# Nanobody variants against a bacterial PIN domain-containing protein

Target, a PIN domain-containing protein from bacteria: MNILLDTQMYLWYLAESKALTAERRKAIEKAHRVYVSAVSLWEAVIKISIGRLEADPRDLKDGIAASGFLELPMQVDHSITLSQLPLHHRDPFDRMLVAQAISERFELLTADTRLPPYSKLVRLL

Starting nanobody, numbered sequentially along the chain: QWQLVESGGGLVQAGGSLRLSCTASGFIVSYYISGWYRQTAGNEREWVAFIQPRGSTTYADSVKGRFTISRDNAKNTVYLQMNSLKPEDTAVYYCATFNRGRGGFFSWGQGTPVTVSS

Here is the predicted structure of the unmutated complex.
Amino acid sequence: MNILLDTQMYLWYLAESKALTAERRKAIEKAHRVYVSAVSLWEAVIKISIGRLEADPRDLKDGIAASGFLELPMQVDHSITLSQLPLHHRDPFDRMLVAQAISERFELLTADTRLPPYSKLVRLL
Amino acid sequence: QWQLVESGGGLVQAGGSLRLSCTASGFIVSYYISGWYRQTAGNEREWVAFIQPRGSTTYADSVKGRFTISRDNAKNTVYLQMNSLKPEDTAVYYCATFNRGRGGFFSWGQGTPVTVSS
């Protein structure tokens, strides 16, 4: 199964955080392919600029390859899918990640309990 | 204190081989994603190869099939075997690790220069 990581899951993986539980790590390691979205890098860069994340953006970009993951660019079809999503919450980054997962038929791996109502493709761990 | 020391660079003819070494001290290198970057004059650093704690490897397209990253845990050392070298591979090669103890994602060595002549 191909998976898309949400932003927090990627940051936990890269930092080897204890929040990345054994179950989460195993799901990532068993996946056929693991993707990190350009949208996640955009979100992370915003957090860096407002002082909520301490990191060099180049390290976050290079960490995708370093982890054996693939970049997922944003495409117009992802935006069309986004237009069809209900408004369960207002976070534009989360909503775009869900749209990308639906459009690409990826499983979105997340710890955010607000995301499962969007799609059966959201895997809450 | 945490250190990375690269060695093995030098001058080699096109088609030749070199083996770079990166020895870590002050931490266990196999606990972290480690790898190699390179930098040519006037350009930003580009990643070359990474090895994960569990041993999985990833390569830049430009070096796939020619370069091999490996690790000797007993020596706390990461290697880059470079075969079929091309003039385009001329660069300063840097070892890097993702280590969270430095407040960031990467720590870097001082670099080892590689020159590939035609």

All structures and binding outcomes described here come from computation, not measurement.

1. The first variant carries Q52L in CDR2, where the binder's Gln52 only grazes target Ala66, Ser67 and Gly68. It is far inferior by the score, and the starting nanobody remains the parent sequence. No reliable bound structure emerges, and the faint original contacts do not explain so large a loss.

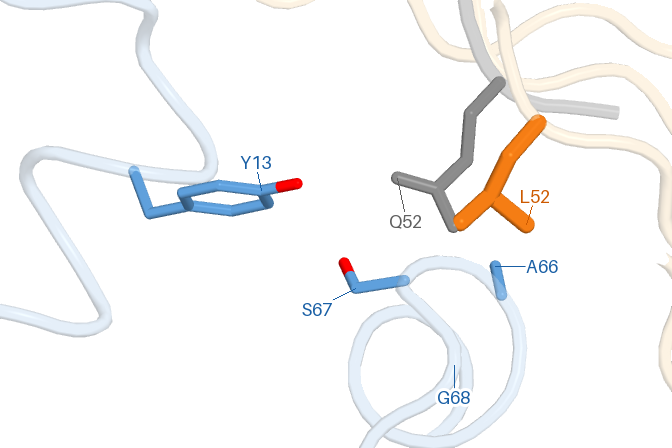
Q52L beside target Tyr13, Ala66, Ser67 and Gly68, with the old side chain in gray, the new one in orange and target residues in blue. Only one of the repeated predictions is pictured each time, with dashes for its possible hydrogen bonds; the text follows the consensus of the predictions, so the two can differ.

2. Q52L+R54E pairs the same mutation with a charge reversal at CDR2 Arg54, which lies just within reach of target Glu29. The pair is predicted to diminish binding sharply. The binder's placement is uncertain. A glutamate might be repelled by Glu29, but Q52L alone is costly enough that the effect of R54E cannot be judged.

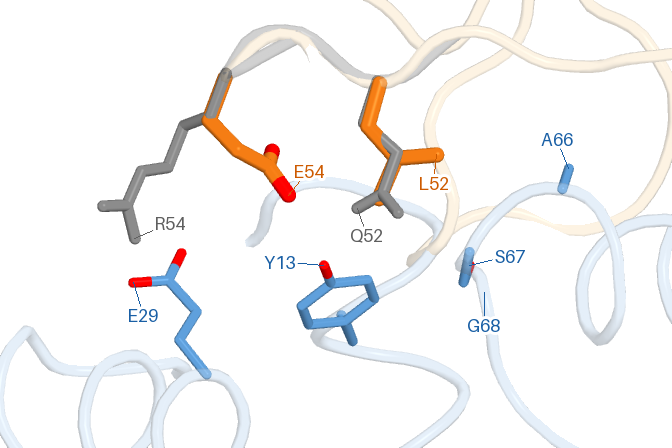
Q52L+R54E laid onto the parent pose, with target Tyr13, Glu29 and Ala66 to Gly68.

3. F50L replaces a CDR2 aromatic ring that rests on Ala65 and Ala66 of a target helix. This variant is expected to be a much weaker binder, and its complex cannot be modelled with confidence. Adjacent alanines offer a low, nonpolar surface, which a broad ring probably covers better than a branched leucine does.

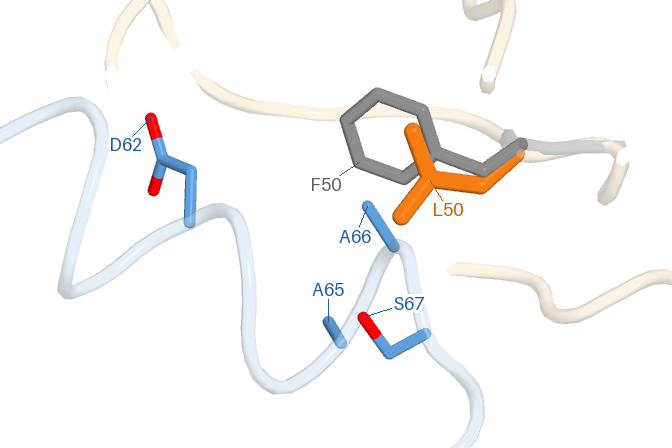
F50L superimposed on the parent pose, with target Asp62, Ala65, Ala66 and Ser67.

4. R54L removes the charge from CDR2 Arg54, whose only contact is a marginal one with target Glu29. The result is inferior by the score and has no dependable pose. Because charges attract without close packing, the arginine may contribute more than its slight contact suggests.

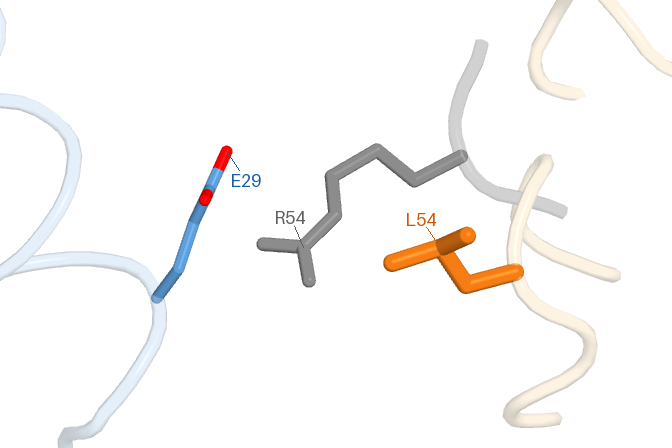
R54L near target Glu29.

5. F50Q+R100Y alters CDR2 Phe50, which covers target Ala65 and Ala66, and CDR3 Arg100, which lies against target Glu16. Together the mutations are predicted to diminish binding greatly, and the new contacts cannot be assigned. Neither is tested alone, although a cost for losing the ring at position 50 would agree with variant 3.

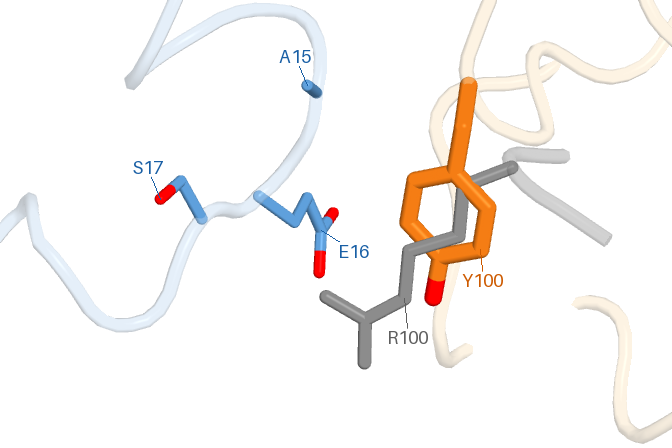
R100Y laid onto the parent pose, with target Ala15, Glu16 and Ser17.

6. R100V exchanges that same CDR3 arginine, the neighbor of target Glu16, for a short nonpolar residue. Predicted binding is essentially unchanged, and the parent sequence is retained. Val100 rests on target Ala15, while binder Arg54 now meets target Arg25, bringing like charges together. The arginine at position 100 appears dispensable, though gains and losses may be cancelling.

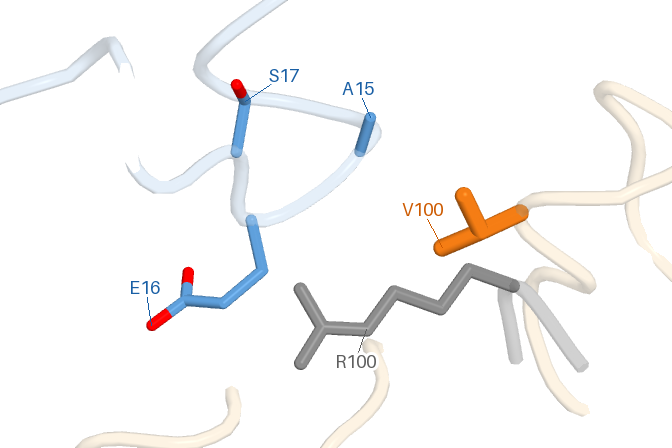
R100V with target Ala15, Glu16 and Ser17.

7. Y31F removes the hydroxyl from CDR1 Tyr31, which has no persistent contact with the target. A weaker binder is expected, and no trustworthy pose is obtained. The interface contacts offer no explanation; the hydroxyl may instead support the binder's own loop.

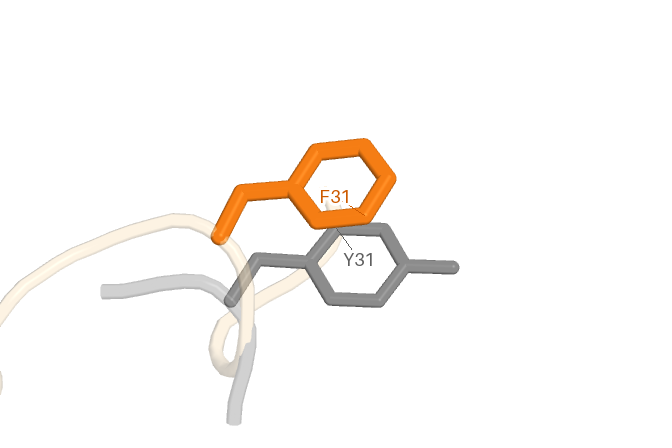
Y31F, with no target residue close enough to be drawn.

8. I33V shortens a CDR1 side chain that sits against target Ala66. By the score, the variant is inferior to the parent sequence. Its binding geometry is unresolved, but alanine projects so little from a helix that its partner may need the full reach of isoleucine.

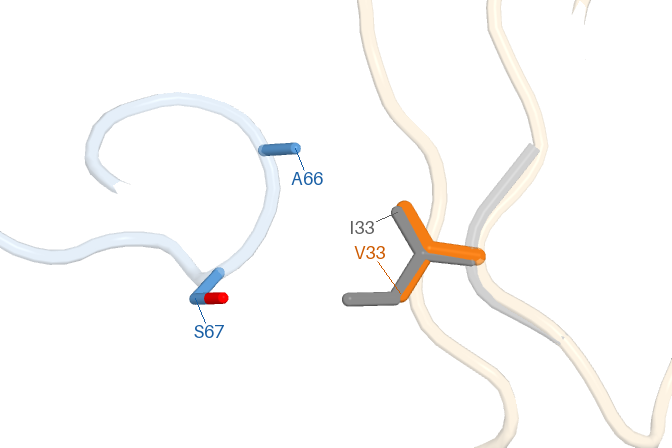
I33V superimposed on the parent pose, with target Ala66 and Ser67.

9. F98L+F105R replaces two CDR3 rings: Phe98, which contacts target Leu14, Gly63 and Ala66, and Phe105, which lies on target Asp59. The combination is predicted to boost binding and becomes the parent sequence. Leu98 only brushes Leu14, but Arg105 forms a salt bridge with target Glu54. Binder Trp47 gains packing against target Asp62, and binder Phe106 gains a backbone hydrogen bond to Asp59. A positive charge plausibly suits this acidic stretch, although the credit cannot be divided between the mutations.

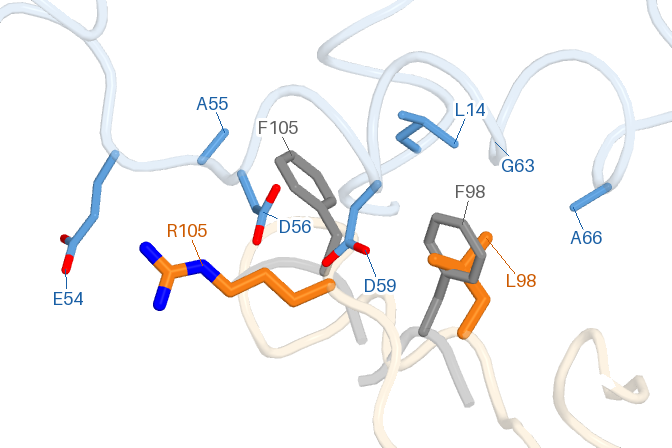
F98L+F105R with target Leu14, Glu54, Asp59, Gly63 and Ala66.

10. R100F changes CDR3 Arg100, which in the new parent lies along target Tyr13 to Glu16, forming a salt bridge with Glu16 but also approaching the positive target Arg25. The variant is superior by the score and is carried forward. The pose shifts, and Phe100 settles against target Leu14 and Leu60. In CDR2, Gln52 gains a hydrogen bond to target Tyr13, while Pro53 contacts Glu16 and Arg54 takes over the salt bridge to it. In the framework, Glu44 loses its packing against target Arg58, Arg45 its backbone hydrogen bond to that residue, and Trp47 its contact with target Asp62. Since valine made no difference in the earlier parent, the gain probably requires more than removing a charge, perhaps a side chain large enough to reach the leucines.

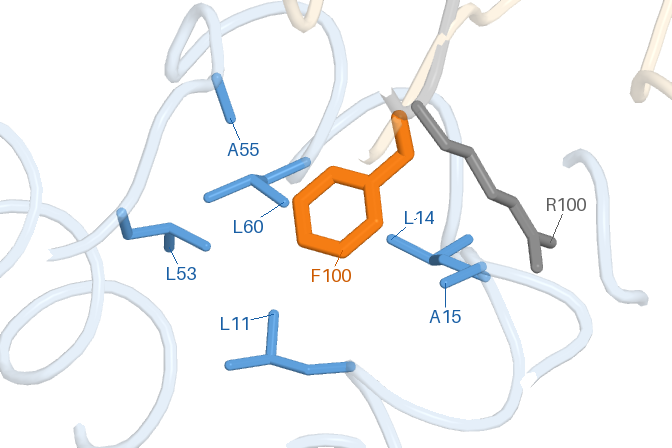
R100F with the old binder laid onto the new pose, among target Leu11, Leu14, Ala15, Leu53, Ala55 and Leu60.

11. L98S+R105N puts small polar residues into CDR3, where Leu98 now rests on target Asp59 and Arg105 only skims target Glu54. This variant is expected to be a far weaker binder, and the parent sequence stands. No credible complex is available to inspect. Lost nonpolar bulk, lost positive charge near an acidic surface, or both could be responsible.

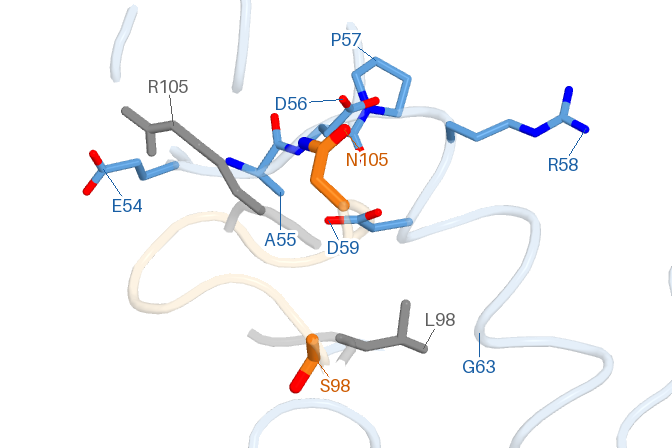
L98S+R105N laid onto the parent pose, with target Glu54 to Asp59 and Gly63.

12. F106L replaces CDR3 Phe106, which has no stable target contact in this parent. The mutation is predicted to diminish binding and is not kept. Leu106 does touch target Asp59, so the contacts do not explain the loss. One possibility is that the ring helps hold CDR3 in shape.

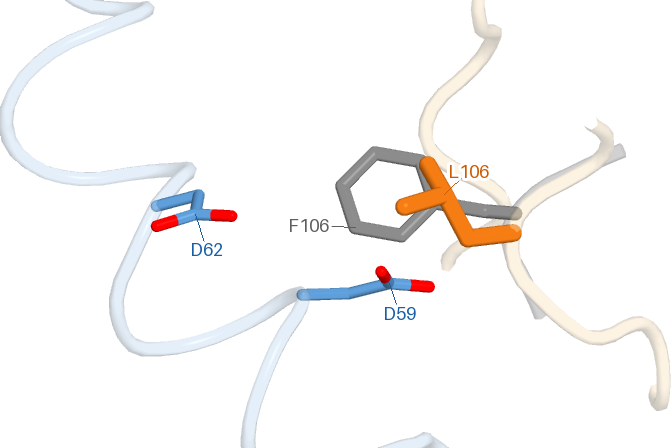
F106L with target Asp59 and Asp62.

13. G104L adds a side chain at CDR3 Gly104, which makes no lasting contact with the target. The variant is expected to be a stronger binder and becomes the parent sequence. Leu104 nestles among target Leu11, Leu14, Ala15, Ala55 and Leu60, and its backbone forms hydrogen bonds with the backbones of target Glu54 and Asp56. Binder Phe100 gives up Leu14 and Leu60, and binder Leu98 moves from target Asp59 to Leu14. Binder Thr58 gains packing against target Ala65, and binder Asn99 a hydrogen bond to the Ala15 backbone. The likely benefit is that one residue both covers a hydrophobic patch and fastens CDR3 to the adjoining target loop.

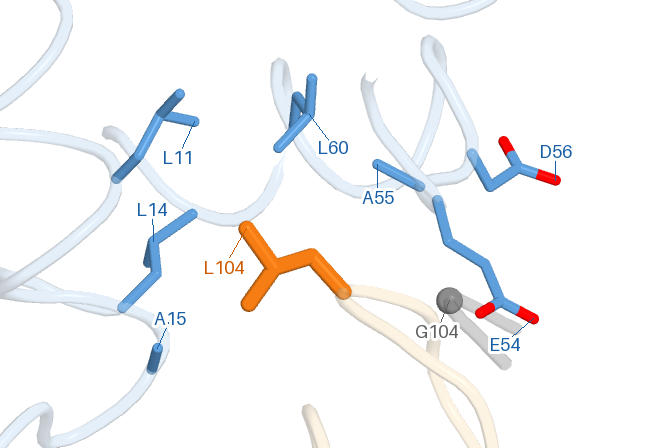
G104L among target Leu11, Leu14, Ala15, Glu54, Ala55, Asp56 and Leu60.

14. P53N+F106H changes CDR2 Pro53, which lies against target Glu16, and CDR3 Phe106, which now engages target Asp59 through packing and a backbone hydrogen bond. The score places this variant as far inferior. Asn53 forms a hydrogen bond with Glu16 and His106 with Asp59, and binder Phe100 picks up target Leu14 and Asp59. However, binder Thr58 loses target Ala65, and binder Leu98 loses Leu14. Hydrogen bonds to carboxylates must compete with water, and these may not repay the lost rigidity and packing, though neither mutation is isolated.

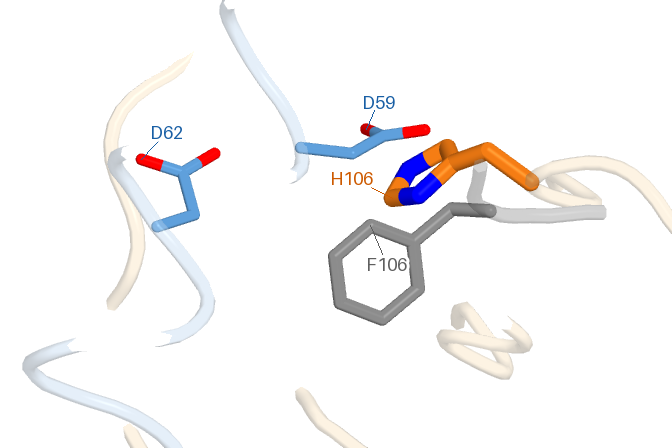
F106H with target Asp59 and Asp62.

15. Q52L is now made in a parent where CDR2 Gln52 touches target Ser67 and forms hydrogen bonds with its backbone and with target Tyr13. The mutation is predicted to diminish binding. Leu52 still touches Ser67, but its side chain can make neither bond. Binder Ile33 also loses target Ala66, and binder Thr58 loses target Ala65. The amide probably helps seat this side of the nanobody, consistent with the preference for glutamine in variant 1.

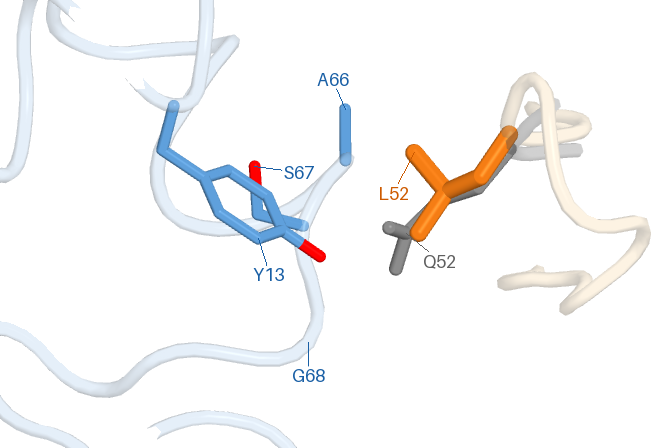
Q52L with target Tyr13, Ala66, Ser67 and Gly68.

16. T58W+F106N replaces CDR2 Thr58, which touches target Ala65 and hydrogen bonds to its backbone, and CDR3 Phe106, the partner of target Asp59. A much weaker binder is expected. Trp58 lies over target Ala66, Ser67 and Gly68, and Asn106 forms a hydrogen bond with Asp59. Binder Gln52 trades its bond to target Tyr13 for one to the Ala66 backbone. In CDR3, Phe100 gains target Leu60, but Leu98 and Asn99 lose target Leu14 and Ala15, respectively. The bulky indole may displace the binder, or losing the ring at position 106 may unsettle the loop; the effects cannot be separated.

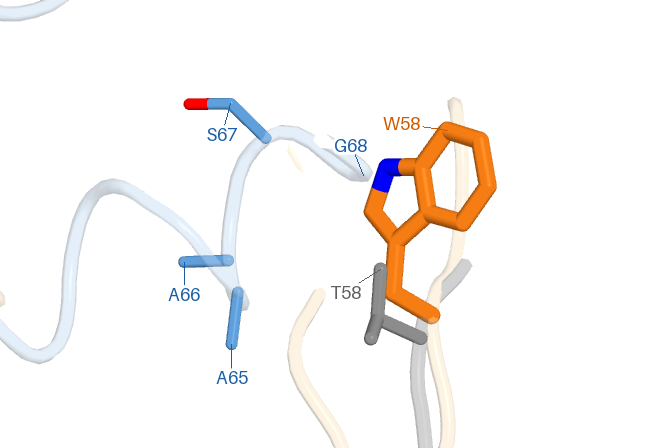
T58W with target Ala65, Ala66, Ser67 and Gly68.

The best design is variant 13, which carries F98L+R100F+G104L+F105R. It is far superior to the starting nanobody by the score, and its interface is predicted with confidence.

Final sequence: QWQLVESGGGLVQAGGSLRLSCTASGFIVSYYISGWYRQTAGNEREWVAFIQPRGSTTYADSVKGRFTISRDNAKNTVYLQMNSLKPEDTAVYYCATLNFGRGLRFSWGQGTPVTVSS

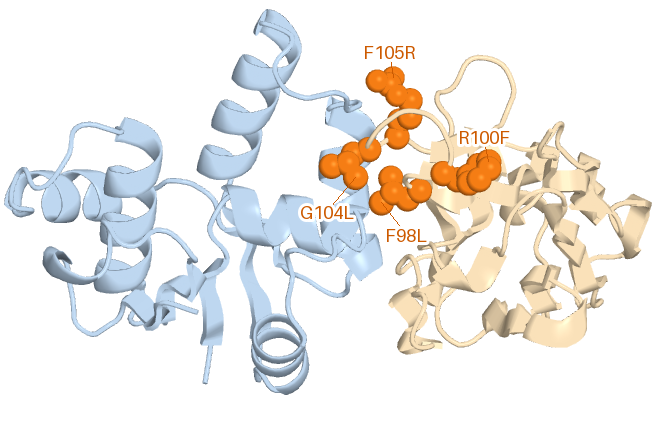
The whole final complex, with the target in pale blue, the binder in pale orange and side chains that differ from the start as orange spheres.

The predictions favor a binder that covers two nonpolar areas of this target. The patch around target Leu11, Leu14 and Leu60 takes a leucine at binder position 104, supported by Leu98 and by backbone pairing with target Glu54 and Asp56. The helical surface at target Ala65 and Ala66 takes large hydrophobic side chains from binder Ile33, Trp47 and Phe50. Binder Phe100 and Arg105 both arrive in favored variants, but neither keeps a steady target contact in the final model.

Around these areas, the favored design places hydrogen bonding groups: binder Gln52 meets target Tyr13 and Ser67, while binder Tyr37, Thr58 and Asn99 meet target Asp62, Ala65 and Ala15, respectively. Complementary charges join binder Arg54 to target Glu16 and Glu29, binder Arg102 to target Glu54, and binder Glu44 to target Arg58. On the binder, the predictions disfavor shrinking Ile33 or Phe50, placing leucine at position 52 or 54, and removing the Tyr31 hydroxyl or the Phe106 ring. They also caution against adding polar contacts at the expense of established packing on target Leu14 and Ala65.